The starting design is a nanobody (VHH) that sits against a mostly helical surface of an HPt domain-containing protein from Gammaproteobacteria.

Target sequence: MHITYWTTPLHRHNSNNSVLSRIAMPIDTAQLQNLINLLGADMLQRVRQSFLEDSEPKIAQLKHAIAERDFAAIEQLSHSLKSASSNLALTELAAELAQLEAQATAHNDADFQRLYDNIESLYVQSVKALSDYF

Starting nanobody: QVQLVESGGGLVQAGGSLRLSCAASGSIRRFYLMGWYRQAPGKERELVAAIITGSGSTYYADSVKGRFTISRDNAKNTVYLQMNSLKPEDTAVYYCAAFEFLLRPPYWGQGTQVTVSS

Co-folded model of the target and the binder:
Amino acid sequence: MHITYWTTPLHRHNSNNSVLSRIAMPIDTAQLQNLINLLGADMLQRVRQSFLEDSEPKIAQLKHAIAERDFAAIEQLSHSLKSASSNLALTELAAELAQLEAQATAHNDADFQRLYDNIESLYVQSVKALSDYF
Amino acid sequence: QVQLVESGGGLVQAGGSLRLSCAASGSIRRFYLMGWYRQAPGKERELVAAIITGSGSTYYADSVKGRFTISRDNAKNTVYLQMNSLKPEDTAVYYCAAFEFLLRPPYWGQGTQVTVSS
Repeated sequence: MHITYWTTPLHRHNSNNSVLSRIAMPIDTAQLQNLINLLGADMLQRVRQSFLEDSEPKIAQLKHAIAERDFAAIEQLSHSLKSASSNLALTELAAELAQLEAQATAHNDADFQRLYDNIESLYVQSVKALSDYF
Repeated sequence: QVQLVESGGGLVQAGGSLRLSCAASGSIRRFYLMGWYRQAPGKERELVAAIITGSGSTYYADSVKGRFTISRDNAKNTVYLQMNSLKPEDTAVYYCAAFEFLLRPPYWGQGTQVTVSS
């Protein structure tokens, strides 16, 4: 994975933590602010909690499905995680999951390990970024 | 196109109860989140209660906690808001909203008036 994620435009970043958050920019903060305006911070925190409870076991299941080359499971898990990630404006994580989903649908396993490694790394970064943002 | 139809509004005395219904024209399982908003005259629309469809997790605004309960009936494609111990400040138009994806505009109902007299 190239490091282009880390050069995402700074002008969309929350200024209070700009240096550290700029290095790990897995969240579209403008979209997240729009969600706060519509749902309120308390409801969005519940969406975050639901995401964490749902996503952690699915990330582990995804690793297992890749090791077994279970294309149907990879497709289903990637799709579910992509949707959940998108609902919290985790646009970079959602994009990597979309690639894995597409490759699983095509039965193309050439990039599975590379994509999973990127997904796991972005997941860790995304969880931390969500925690710091709330 | 999904249509949401609210019902159950009306005039009620303070301390009374009402139950709002939001009937969807299709399966509510497709939505990530469904909720009730309200808008009082001269105020911004605010989220009152919501339910996350997958987990069943619920949210309530501080002003209604302990008095309002959101629930759903997937077989009837309907979401409910039970409103107890109503206060004059609960007077508003209540709107049902359904989010298929949070980053896309939700579907809105037309609204139902709730008026709580002192």

All structures here are modeled, so every effect on binding is a prediction rather than a measurement. Numbering is sequential along each chain, with no antibody scheme, and residues belong to the nanobody unless marked as the target's.

The interface centers on a hydrophobic patch formed by target L35, L38, L39, M43 and V47. L33, L47, A50, I52 and Y59 surround target M43, while F99 covers target L38 and L39, and framework Y37 hydrogen-bonds to the backbone of target L38. Y32 and L102 both reach target V47 and N87, and L103 lies beside target Q31, L35, S86 and A89. Each mutant is made from, and compared with, the best design so far, called the template.

## Mutant 1: L33Y

L33Y is strongly disfavored by the calculation. The CDR1 leucine rests against target L39 and M43, whereas the tyrosine mutant cannot be placed reliably. The ring may be too large for this spot.

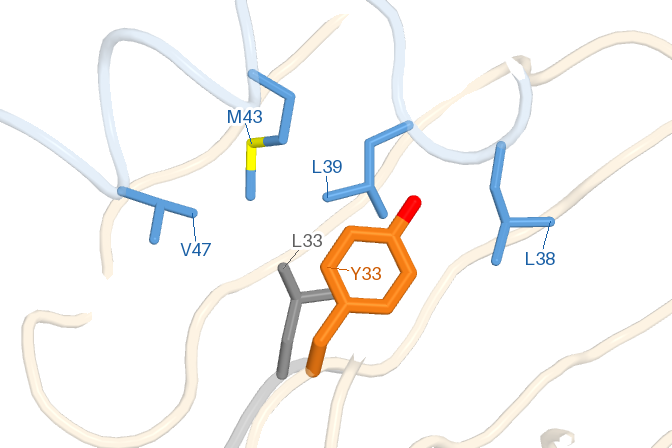
L33Y near target L38, L39, M43 and V47, with the old side chain gray, the new one orange and target residues blue. In every panel, a dashed line is a polar contact in that particular model; the description keeps to bonds found in a majority of the models.

## Mutant 2: F101Y/L102H

F101Y/L102H is predicted to diminish binding. In CDR3, Y101 gains contact with target S83 and N87, but H102 gives up leucine's contacts with target L35, L39 and V47 and its backbone hydrogen bond to target N87. Lost hydrophobic packing is the likelier cause, though neither change is tested alone.

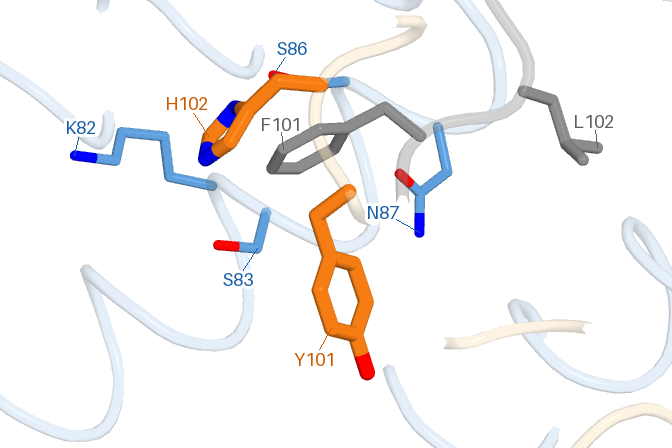
F101Y/L102H near target K82, S83, S86 and N87, with the old binder laid onto the new pose.

## Mutant 3: T58I

T58I is favored by the calculation and enters the template. This CDR2 position keeps its backbone hydrogen bond to target R46, and nearby S55 gains one to target S50. Isoleucine adds no contact of its own, so the benefit may be indirect, through the way the loop sits.

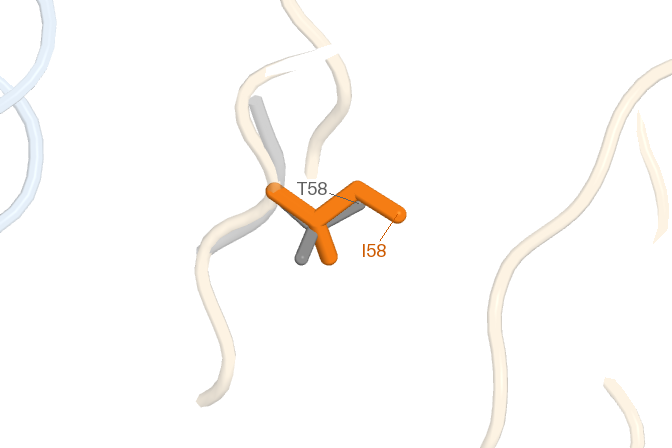
T58I, with no target residue close enough to be drawn.

## Mutant 4: Y32K/I58A

Y32K/I58A is far inferior by the score. Tyrosine lies against target V47 and N87, while lysine only grazes the latter. A58 keeps the backbone bond to target R46, but S55 loses its bond to target S50 and neighboring contacts shift. Either change could be responsible.

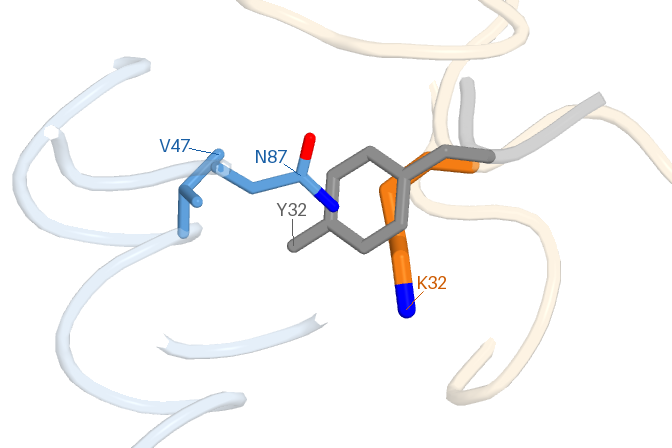
Y32K beside target V47 and N87.

## Mutant 5: L33Y

L33Y, now on the template carrying I58, is again expected to hurt badly. Leucine here contacts target M43, and tyrosine once more leaves the pose uncertain. The repeat supports the idea that space is tight.

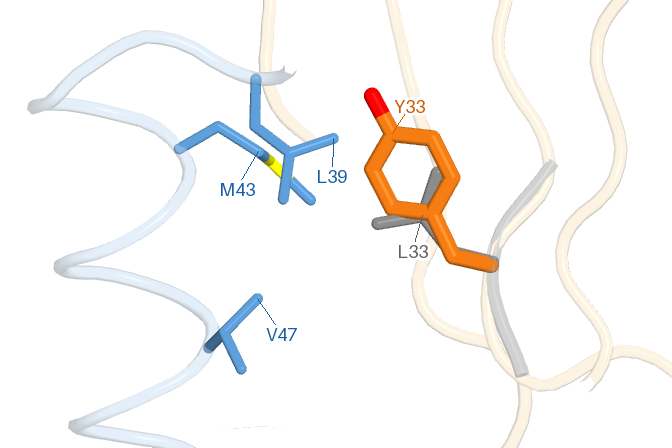
L33Y beside target L39, M43 and V47.

## Mutant 6: F99M/L103V

F99M/L103V is disfavored by the calculation. Methionine still meets target L38 and L39, but the shorter V103 no longer reaches target L35, and L102 loses target L39. Thinner coverage of the hydrophobic patch may explain the result, without singling out either change.

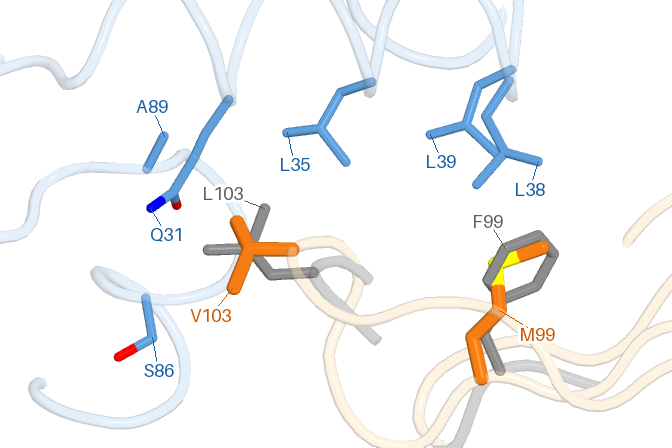
F99M/L103V with target Q31, L35, L38, L39, S86 and A89.

## Mutant 7: S55M

S55M is predicted to diminish binding. The CDR2 serine hydrogen-bonds to target S50, while methionine merely leans against it. Nonpolar contact seems a poor substitute for that bond.

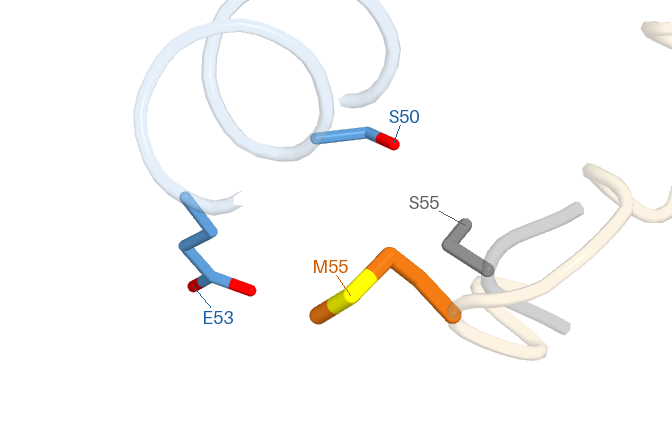
S55M near target S50 and E53.

## Mutant 8: S55I

S55I is inferior by the score. Isoleucine likewise touches target S50 without hydrogen-bonding to it. Since both flexible and branched replacements fall short, the small hydroxyl side chain is probably what suits this polar edge.

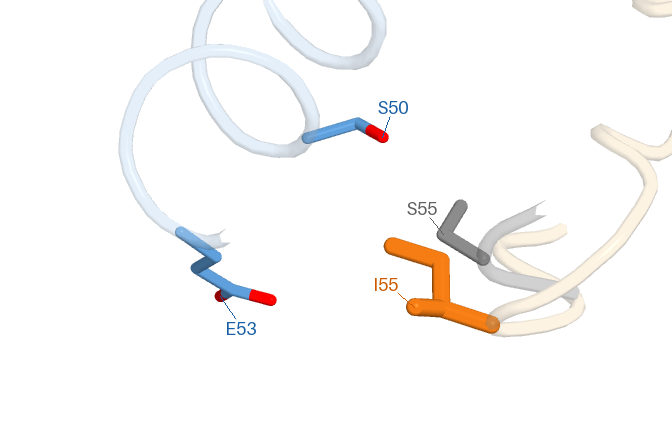
S55I near target S50 and E53.

## Mutant 9: S57G/L103M

S57G/L103M is expected to hurt. Glycine loses serine's faint contact with target R46, methionine retains leucine's contacts with target Q31, L35 and A89, and S55 gains a hydrogen bond to target D54. These contacts do not explain the decline.

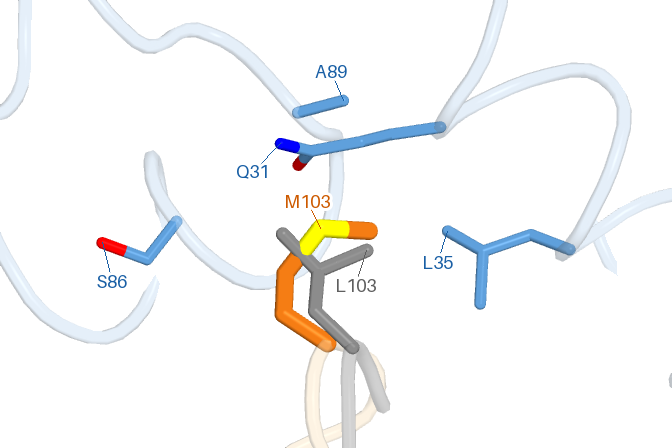
L103M among target Q31, L35, S86 and A89.

## Mutant 10: Y32N/F99A

Y32N/F99A is predicted to diminish binding sharply. It removes the aromatic rings covering target V47 and N87 on one side and target L38 and L39 on the other, and no dependable pose emerges. The smaller residues probably leave too little packing, though their separate effects are unknown.

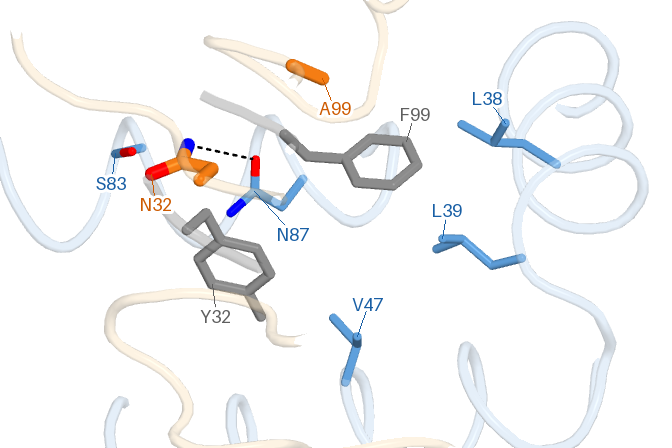
Y32N/F99A with target L38, L39, V47, S83 and N87.

## Mutant 11: F101P

F101P is heavily disfavored by the calculation. Both residues only skim the target near its N87, but with proline, Y32 loses target V47 and L102 loses target L39 and V47. Proline's constrained backbone may reshape CDR3 and displace these neighbors.

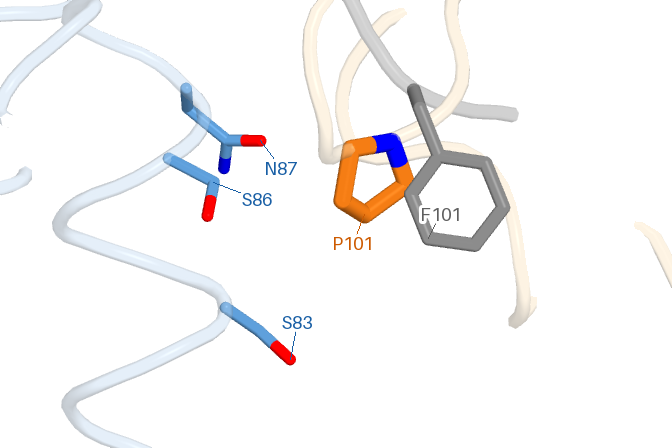
F101P near target S83, S86 and N87.

## Mutant 12: I52Y

I52Y is expected to hurt severely. Isoleucine fits against target M43 and V47, while the mutant has no trustworthy placement. As at position 33, a bulky ring may crowd the center of the interface.

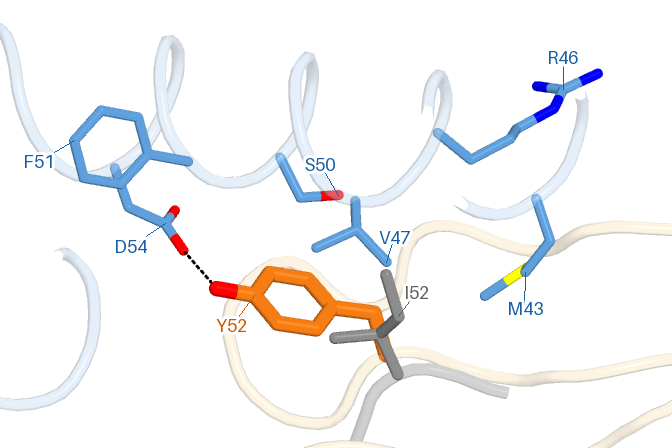
I52Y with target M43, R46, V47, S50, F51 and D54.

## Mutant 13: R29S/F101H

R29S/F101H is predicted to boost binding, and both changes join the template. Where phenylalanine only brushes target N87, histidine settles against target S86 and N87 and hydrogen-bonds to the serine. Position 29 has no stable target contact before or after, so H101 is the more plausible contributor, although it is not isolated.

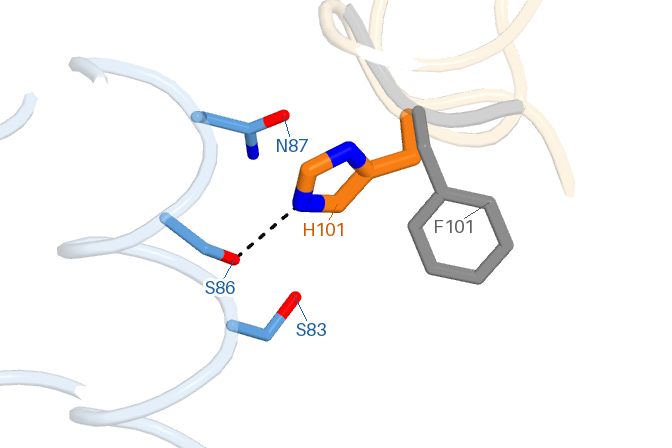
F101H near target S83, S86 and N87.

## Mutant 14: Y59F/F99L

Y59F/F99L is markedly inferior by the score. F59 preserves the contacts with target D42, M43 and R46, but L99 loses target L39 and scarcely reaches target L38. This points to position 99, though a cost from removing the Y59 hydroxyl cannot be excluded.

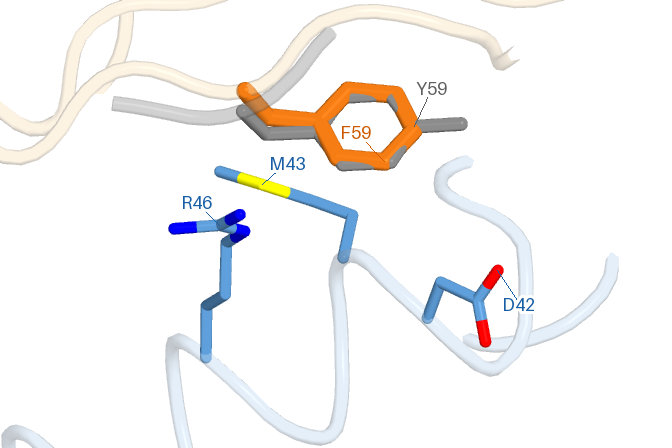
Y59F beside target D42, M43 and R46.

## Mutant 15: I58V/H101Q

I58V/H101Q is about neutral in the calculation, so the template stays. Valine keeps the backbone bond to target R46, while glutamine loses the hydrogen bond to target S86 and only grazes target N87. The contacts do not explain the tie, which cautions against treating the histidine bond as essential.

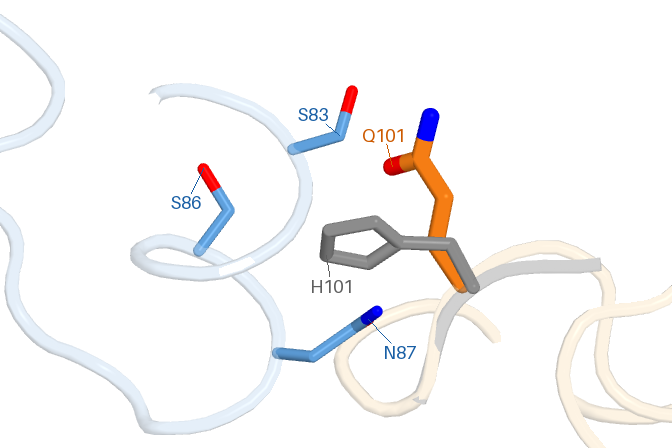
H101Q near target S83, S86 and N87.

## Mutant 16: L103Q

L103Q is superior by the score and is carried forward. Glutamine keeps contact with target Q31, gives up target L35 and S86, and hydrogen-bonds to the backbone of target N87. H101 also gains bonds to target N87 and the backbone of target S83. At this rim, a polar network appears to outweigh the lost packing.

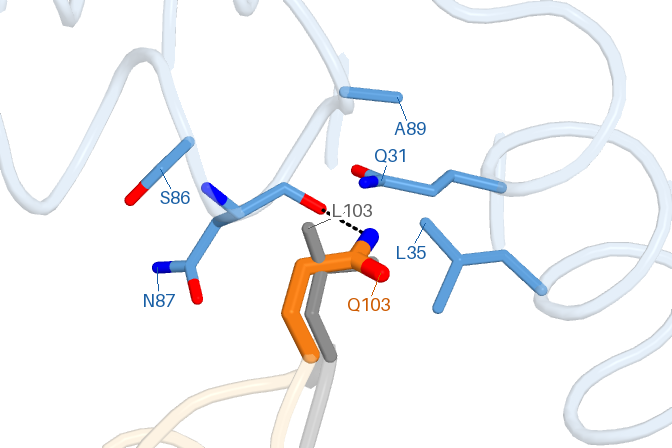
L103Q among target Q31, L35, S86, N87 and A89.

## Mutant 17: I52L

I52L is predicted to leave binding about the same, and the template keeps I52. Leucine meets target M43 and V47 just as isoleucine does, although S55 loses its bond to target S50. The site seems to accept either aliphatic shape.

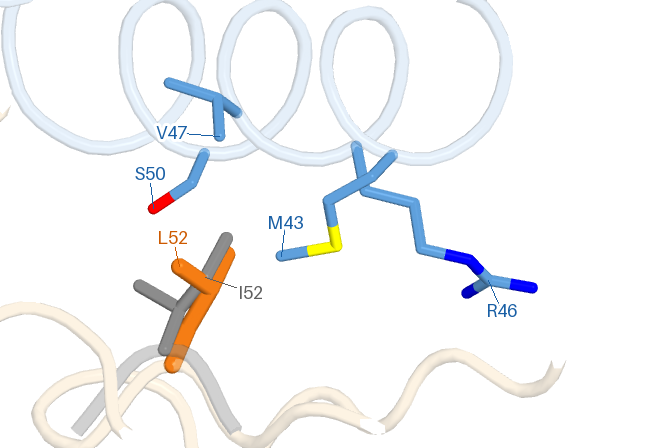
I52L with target M43, R46, V47 and S50.

## The final design and what the target wants

The best design is mutant 16, which carries R29S/T58I/F101H/L103Q. It is far superior to the start by the score, and its interface is modeled with confidence.

Final nanobody: QVQLVESGGGLVQAGGSLRLSCAASGSISRFYLMGWYRQAPGKERELVAAIITGSGSIYYADSVKGRFTISRDNAKNTVYLQMNSLKPEDTAVYYCAAFEHLQRPPYWGQGTQVTVSS

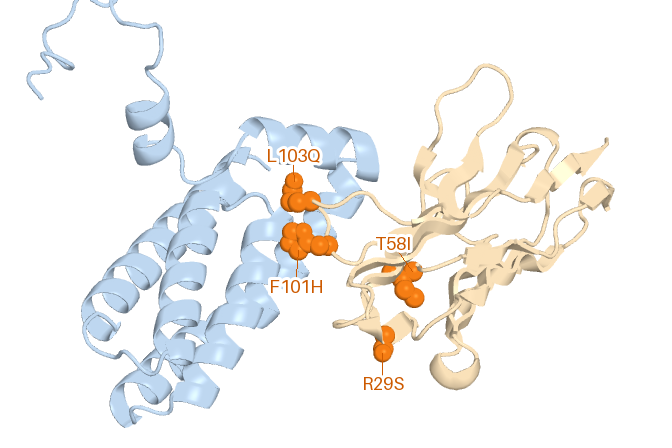
The whole final complex, with the target pale blue, the binder pale orange and side chains that differ from the start as orange spheres.

The predictions favor close hydrophobic coverage of target L35, L38, L39, M43 and V47. That means medium-sized aliphatic residues at 33 and 52 and, judging from paired changes, leucine at 102 and aromatic rings at 32 and 99. Y37, L47, A50 and Y59 complete this surface, but none is tested alone.

Around that core, the predictions favor hydrogen-bonding side chains: serine at 55 facing target S50, glutamine at 103 reaching the backbone of target N87 and, less certainly, histidine at 101 beside target S83, S86 and N87. Position 58 holds target R46 through its backbone, with isoleucine preferred to threonine.

The calculations argue against tyrosine at 33 or 52, proline at 101 and larger nonpolar residues at 55. Every mutant that removes the ring at 32 or 99 is also disfavored.